Substitutions in a nanobody against the copper chaperone PCu(A)C

The target, from the Streptomyces copper chaperone PCu(A)C: MTACSDGGGKPSAGSHSGAPALAVSGAYMPQPVGDLAAGFLVVKNTGKGDDELTSVTSPLSDSVSIHKTVDDRMVEVKSFDVPPGGSLDLARGGNHIMLMGIKHPPKQGQSIELDLHFKKTGAIKVTVPVKAANFQPPATP

The starting binder, a 113-residue nanobody: DVQLQASGGGSVQAGGSLRLSCVASQNISGFYLIGWYRQVPGSQRERVALIFLGPKMYAGSVEGRFTISRDNAKNSIYLQMNNLKPEDSAVYYCRAINDGDYWGQGTQVTVSS

Predicted starting complex, target first:
């Protein structure tokens, strides 16, 4: 889509005007045994505006953070960009959601809730199935 | 049942180094969490350095000074501790989590100023 405004100057390059359109898929949590858990999911943005994941909350924990992985180390970040036409992939061994101080550890077969807080879209509630602690997708790097 | 045997503690002066080792009774390559915690008397155990679902996680107070590593062929977990400070003095415990939650018996680290 071309968004043009012609006010007597040179035309601007392409535009990211418009709203984000976010969809969450592929959510899961490996069953925690201790007080730490990780959440994984994909956020796709099929809209024309960008968005940011700025925080995650859950009834499961008062301490939920988002992390990138740099050279096999976890680094907490303040936000993740979700560009228009792109995605945010939170995957085992990579970027992820971390829950610390788990109050009532869930078991395989149960579900937990995450509230994903986006700068533009606001909150999206995600029901997250709990998988086996040792669950790994095939061909994991 | 996984058994963990921690060793390598001792006394050093501030600025010194120690390397802790933890030998597991079985293969640890697929474990959910492996790593090191520490405890000062009268306090709860705190996380020091972990390998959690792949990537490494360090407590902020040890970042840049401590390095966790493992040797899966030897069923071993290591903690290289450099530039030690008196506040690093504690009993260090290794931990491994798979279908159960297992702890080593601890090894004392004492850093004098």
């Amino acid at each position: 889509m071309t968004a043009c405004s012609d006010g007597g100057g040179k035309p601007s390059a392409g535009s990211h005007s418009g709203a984000p359109a976010l969809a969450v898929s592929g959510a899961y949590m490996p069953q925690p045994v201790g007080d730490l858990a990780a959440g994984f999911l994909v956020v796709k943005n099929t809209g024309k505006g960008d968005d940011e994941l700025t925080s995650v909350t859950s009834p499961l924990s008062d301490s939920v953070s988002i992390h990138k992985t740099v050279d096999d180390r976890m680094v907490e970040v303040k936000s993740f960009d979700v560009p228009p036409g792109g995605s945010l992939d939170l995957a085992r061994g990579g970027n992820h959601i971390m829950l610390m101080g788990i109050k009532h550890p869930p078991k395989q077969g149960q579900s937990i809730e995450l509230d994903l807080h986006f700068k533009k879209t606001g909150a999206i509630k995600v029901t997250v199935p709990v998988k086996a602690a040792n669950f790994q997708p095939p061909a994991t790097p | 049942d996984v058994q963990l045997q921690a060793s390598g503690g001792g006394s050093v002066q501030a600025g010194g180094s120690l390397r802790l080792s933890c030998v597991a009774s079985q293969n640890i390559s697929g474990f959910y969490l492996i790593g090191w915690y520490r405890q000062v008397p009268g306090s709860q155990r705190e996380r020091v350095a972990l390998i959690f679902l792949g990537p490494k996680m360090y407590a902020g107070s040890v970042e840049g000074r401590f390095t966790i590593s493992r040797d899966n062929a030897k069923n071993s977990i290591y903690l290289q501790m450099n530039n030690l400070k008196p506040e690093d003095s504690a009993v260090y415990y290794c931990r491994a989590i798979n279908d159960g939650d297992y702890w080593g018996q601890g090894t004392q680290v004492t850093v004098s100023s």

The site combined a hydrophobic patch on the target's strands, including Leu36, Phe40, Met74 and Met98, with loops around Val33 and Gly93. The target's Asp35, Asp72, Arg73 and Arg92 supplied charges. The nanobody engaged it mainly through CDR2, where Lys56 made backbone-to-backbone hydrogen bonds with target Asp72 and Met74. Numbering ran sequentially along each chain, and every substitution was in the binder.

Structures and effects on binding were all computed rather than measured, so they are best taken as informed guesses.

1. Phe52Ile with Arg95His sharply decreased predicted affinity relative to the starting design, our first baseline. The binder's Phe52 had rested against target Leu36, Ala37, Ala38, Met74 and Met98, whereas isoleucine reached only Leu36. Histidine gave up the salt bridge to target Asp35, and the binder's Tyr32 lost contacts too. A hydrophobic anchor and a charge pair went together, so either could have mattered.

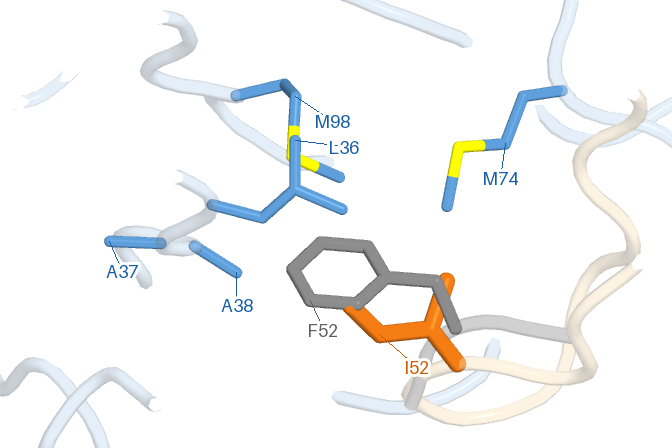
Phe52Ile, with the old side chain gray, the new one orange, and target residues including Leu36, Met74 and Met98 blue. Dashes in these pictures mark polar contacts in a single prediction; a bond that most other predictions lack is treated as absent in the text.

2. Predicted affinity decreased with Tyr32Phe, Phe52Leu and Leu53Asp. Without its hydroxyl, residue 32 no longer hydrogen-bonded to the backbone of target Leu36. Leucine at 52 kept only the two target methionines. Aspartate at 53 exchanged contact with target Phe40 for a salt bridge to Arg92, apparently too little compensation.

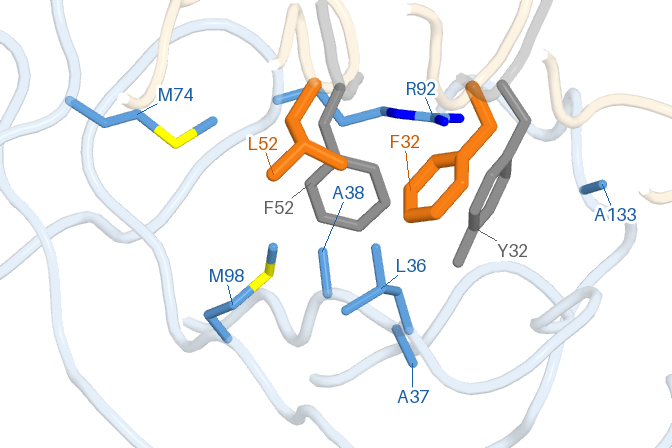
Tyr32Phe and Phe52Leu beside target Leu36, Met74 and Met98.

3. The variant carrying Leu33Val and Asp101Leu showed a decrease in predicted affinity. The new leucine in CDR3 found target Val33, but the shorter valine in CDR1 only grazed target Leu36. The salt bridge from binder Arg95 to target Asp35 also disappeared, although neither partner had been changed.

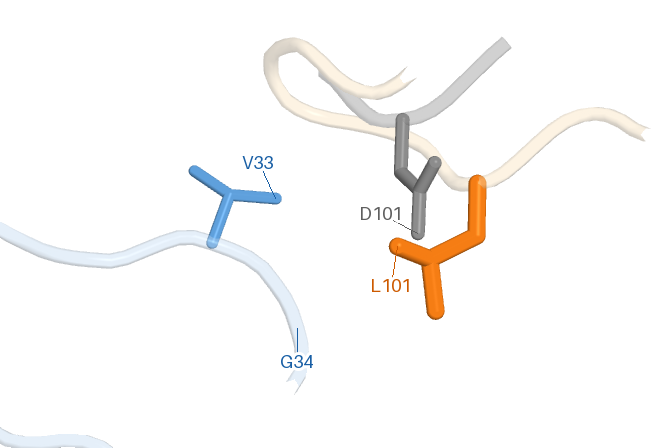
Asp101Leu beside target Val33 and Gly34.

4. Tyr32Asp, Phe52Asn and Ile97Arg brought a large decrease in predicted affinity. The original side chains had covered target Pro30 through Val33 and much of the hydrophobic patch. Polar replacements probably suited those surfaces poorly, but the variant could not be placed reliably, leaving its contacts unknown.

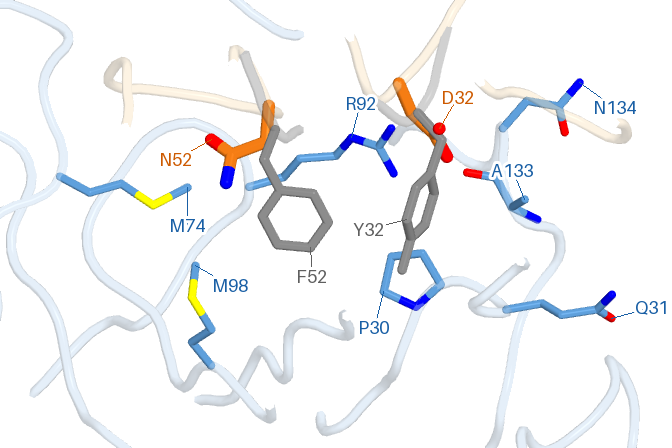
Tyr32Asp and Phe52Asn, laid onto the baseline's pose, near target Pro30, Met74 and Met98.

5. With Tyr32Ser, Leu33Phe and Leu53Gly, predicted affinity fell steeply. In the baseline, these positions had touched the target's Pro30 region, Leu36 and Phe40, respectively. No trustworthy arrangement of the complex emerged, so the contacts could not say which substitution was responsible.

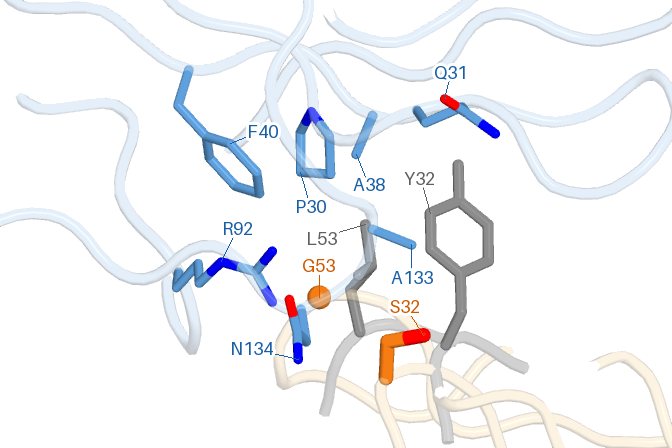
Tyr32Ser and Leu53Gly near target Pro30, Phe40 and Arg92.

6. Leu33Ser with Pro55Tyr increased predicted affinity, and this variant became the baseline. Proline had touched only target Met74 and Gly93. Tyrosine also reached Phe40, Gly94 and His96, and hydrogen-bonded to His96 and the backbone of Ala91, Gly93 and Gly94. Serine made no lasting contact, and the binder lost others, including Leu53 against target Phe40 and the salt bridge to target Asp35. Fitting a ring beside the target's glycines plausibly outweighed those losses.

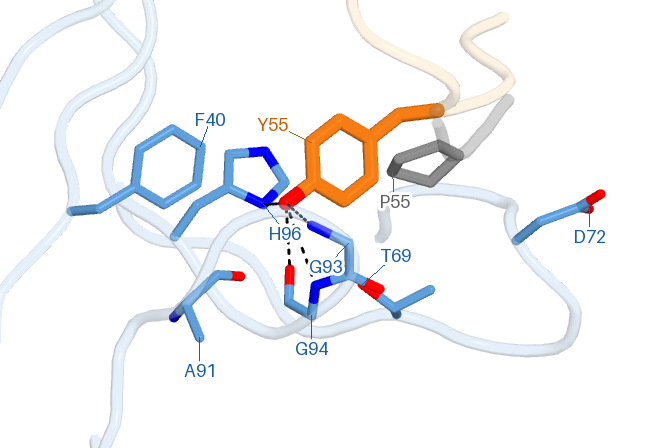
Pro55Tyr among target Phe40, Gly93, Gly94 and His96.

7. Combining Tyr32Asn with Tyr55Pro decreased predicted affinity. The restored proline lacked tyrosine's hydrogen bonds and its reach to target Phe40, Gly94 and His96. Asparagine traded the old contacts of residue 32 for hydrogen bonds to target Arg92 and the Ala133 backbone. The result supported an aromatic ring at binder position 55 without isolating its effect.

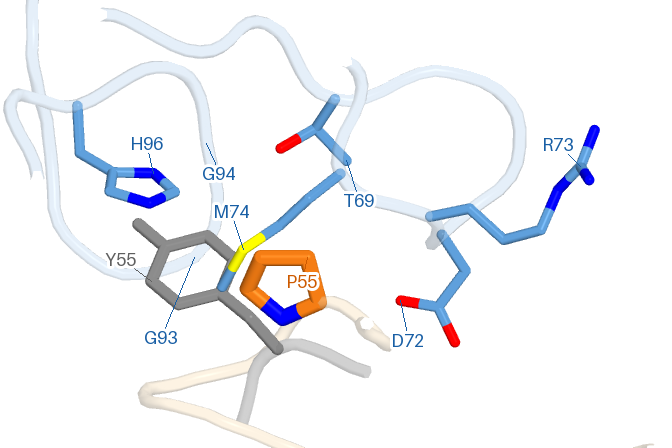
Tyr55Pro beside target Thr69, Met74, Gly93 and His96.

8. A large drop in predicted affinity followed Tyr32Phe, Phe52Met and Tyr58Gln. Methionine held target Leu36 and Met98 but missed Ala37 and Ala38, and residue 32 lost its hydrogen bond. Target Arg73 lost both the binder's Tyr58 ring and its salt bridge to binder Glu63. Aromatic rings often lie against arginine, and this one may have helped position it.

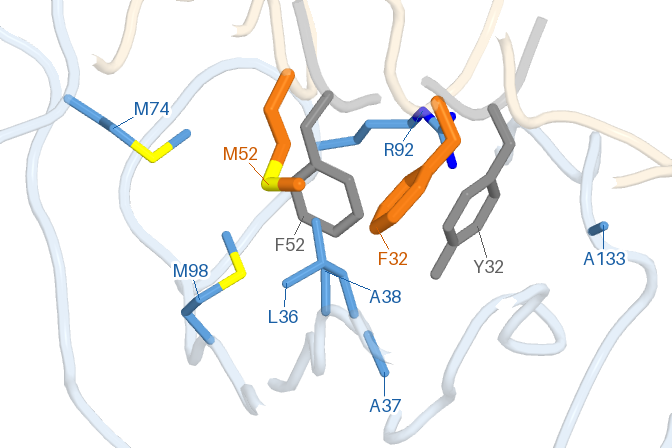
Tyr32Phe and Phe52Met near target Leu36, Ala37, Ala38 and Met98.

9. Leu53Glu and Tyr55Ser greatly decreased predicted affinity. Glutamate gained a salt bridge to target Arg92, but serine kept only target Met74 from tyrosine's broad set of neighbors. As in variant 2, a new charge pair did not seem to repay lost packing.

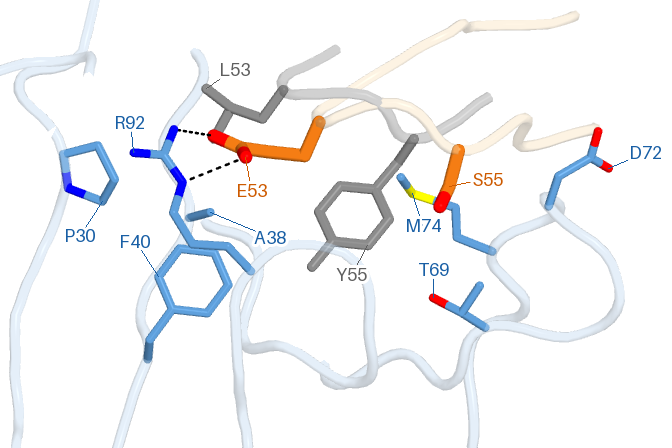
Tyr55Ser and Leu53Glu near target Phe40, Met74 and Arg92.

10. Predicted affinity increased with Tyr32Gly, Leu53Tyr and Gly54Glu, and all three entered the baseline. Glycine left residue 32 almost out of contact, while the new tyrosine took over similar ground, lying against target Pro30, Val33 and Ala133 and hydrogen-bonding to the Gln31 backbone. Glutamate turned a nearly idle position into a partner for the target, with a salt bridge to Arg92 and a hydrogen bond to Gln136. Binder Lys56 also gained a salt bridge to target Asp72. No single substitution could claim the gain.

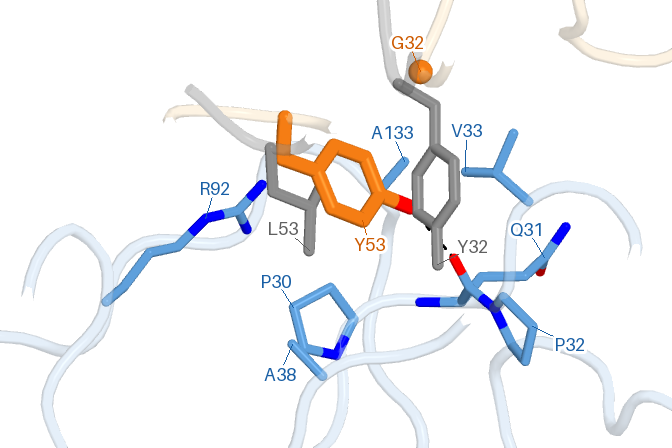
Leu53Tyr and Tyr32Gly beside target Pro30, Gln31, Val33 and Ala133.

11. Together, Phe52Leu, Tyr53Thr and Glu54Pro decreased predicted affinity markedly. Leucine lost target Val33 and Ala37, threonine gave up the tyrosine's contacts, and proline could not pair with target Arg92. Binder residues 55 and 57 also lost some packing, suggesting that a whole stretch of CDR2 fitted less closely.

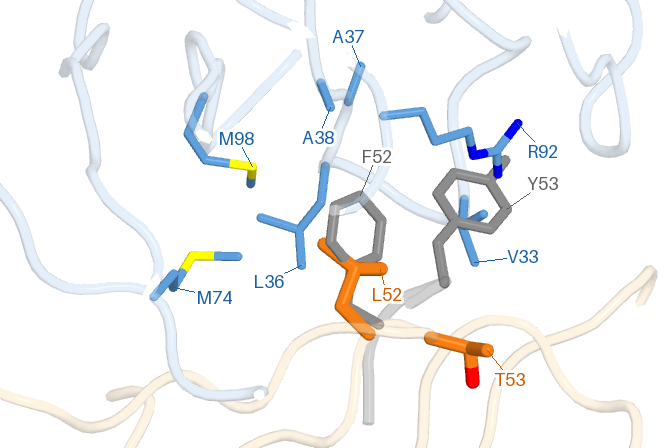
Phe52Leu and Tyr53Thr near target Val33, Leu36, Arg92 and Met98.

12. Tyr53Leu with Tyr55Phe gave an increase in predicted affinity and a new baseline. Leucine only brushed the target, while phenylalanine stayed against target Phe40, Thr69, Met74, Gly93 and His96 without tyrosine's hydrogen bonds. Binder Glu54 gained a hydrogen bond to the target's Gly93 backbone, and framework Arg47 formed a salt bridge with target Asp35. The contacts explained this only partly. Burying a hydroxyl costs its bonds to water, so the ring may have been the main asset at 55.

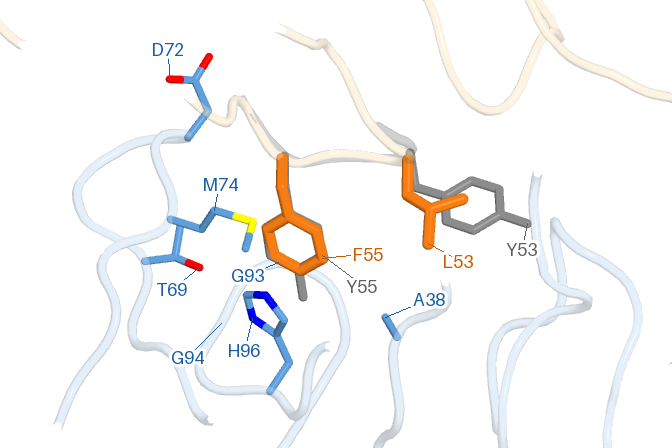
Tyr55Phe and Tyr53Leu near target Thr69, Met74, Gly93 and His96.

13. Predicted affinity dropped sharply with Phe52Leu and Ile97Thr. The direct losses looked modest: target Ala37 for the leucine and target Gly34 for the threonine. Elsewhere, however, binder Arg47 parted from target Asp35, binder Phe55 from target Thr69, and binder Met57 from target Met98. The smaller side chains may have altered how the nanobody sat.

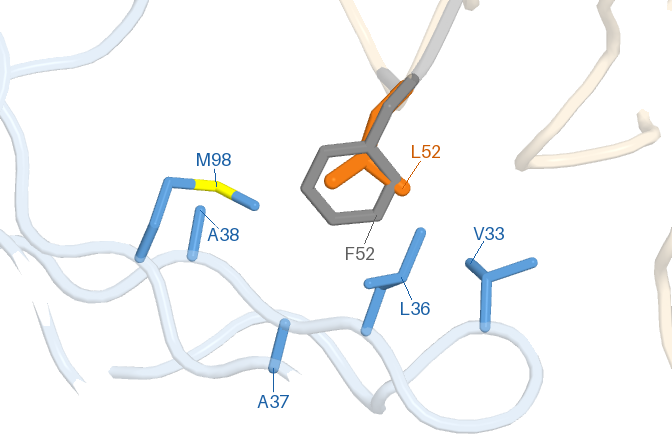
Phe52Leu beside target Val33, Leu36, Ala37 and Met98.

14. Ser33Asp, Leu53Val and Met57Gly produced a large decrease in predicted affinity. Where serine had touched target Val33, aspartate touched Leu36 and brought a negative charge close to Asp35. Glycine removed the methionine's packing against target Met74 and Met98, while residue 53 remained peripheral. Repulsion and an uncovered hydrophobic surface were both plausible causes.

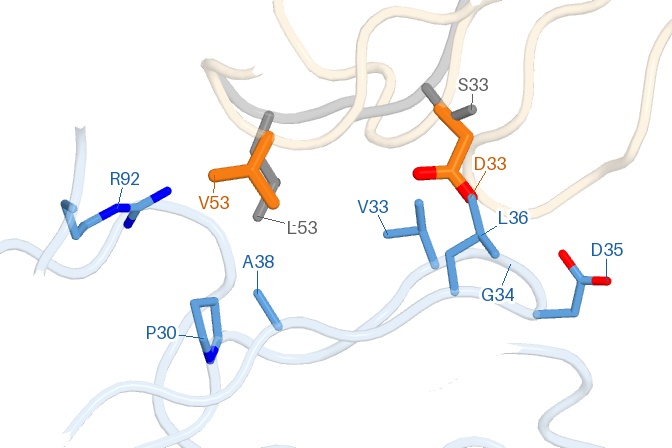
Ser33Asp and Leu53Val near target Val33, Asp35, Leu36 and Arg92.

15. For Glu54Asp with Ile97Phe, predicted affinity decreased substantially. Aspartate kept the salt bridge to target Arg92 but, one carbon shorter, lost the packing there and the contacts with Gly93. Phenylalanine retained target Val33 but not Gly34. Reach may have mattered as well as charge at 54, though the bulkier residue at 97 could also have been at fault.

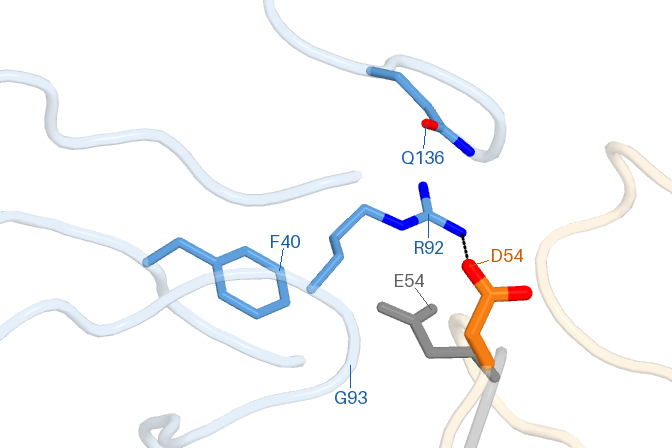
Glu54Asp beside target Phe40, Arg92, Gly93 and Gln136.

16. Leu50Ile, Phe55Leu and Tyr58Arg sent predicted affinity far below the baseline. Residue 50 stayed at the fringe of target Leu36. Leucine at 55 lost target Phe40, Gly93 and His96, and the neighboring binder Glu54 lost its salt bridge and hydrogen bond. At 58, a ring lying against target Arg73 gave way to a positive charge that probably repelled it.

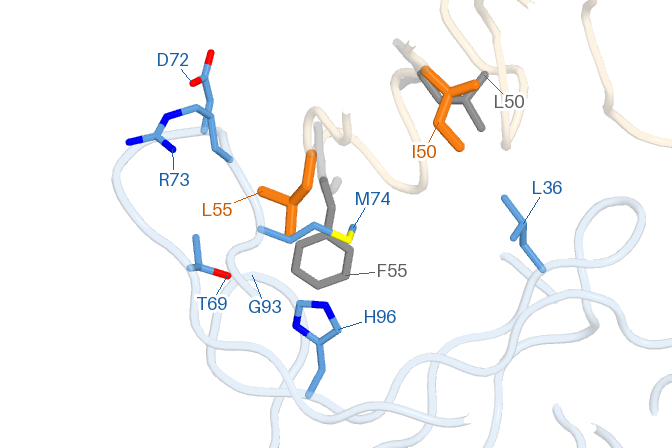
Phe55Leu and Leu50Ile near target Leu36, Thr69, Met74 and His96.

17. Gly32Ile with Phe52Thr strongly decreased predicted affinity. Glycine had scarcely met the target, whereas phenylalanine had spanned its Val33, Leu36, Ala37 and Met98. The variant's placement was too uncertain to interpret, although the outcome matched the other variants lacking that ring.

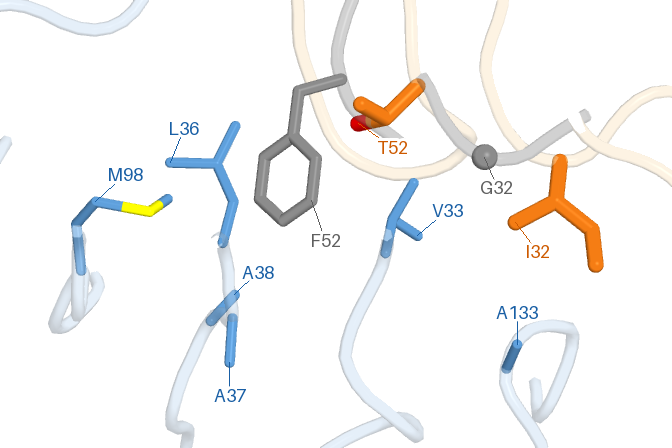
Phe52Thr and Gly32Ile near target Val33, Leu36, Ala37 and Met98.

The best design overall was variant 12, with a confidently modelled interface and far higher predicted affinity than the start. It carried Tyr32Gly, Leu33Ser, Gly54Glu and Pro55Phe, position 53 having returned to leucine.

Its sequence: DVQLQASGGGSVQAGGSLRLSCVASQNISGFGSIGWYRQVPGSQRERVALIFLEFKMYAGSVEGRFTISRDNAKNSIYLQMNNLKPEDSAVYYCRAINDGDYWGQGTQVTVSS

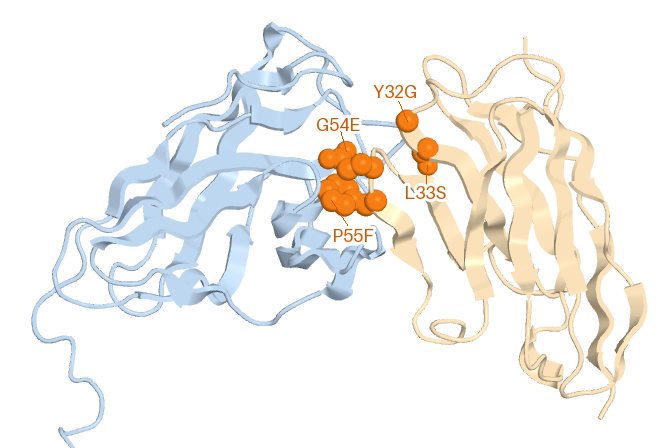
The final complex, with the target pale blue, the binder pale orange, and side chains that differ from the start as orange spheres.

So what did this target want from a binder? The predictions favored two aromatic anchors in CDR2: phenylalanine at 52 against target Val33, Leu36, Ala37 and Met98, and phenylalanine or tyrosine at 55 among target Phe40, Met74, Gly93 and His96. Beside them, they favored methionine at 57 over the target's methionines, with the backbone pairing of binder Lys56 intact. Around this core, they favored glutamate at 54 for target Arg92, Tyr58 and Glu63 for target Arg73, Arg47 for target Asp35, and isoleucine at 97 for the target's Val33 loop. Binder positions 32, 33 and 53 appeared more adaptable.

Because substitutions always came in groups, each of these preferences remained an inference. The predictions disfavored variants that replaced either aromatic anchor with a nonaromatic residue, shortened binder Glu54 or Met57, or set a like charge beside target Asp35 or Arg73.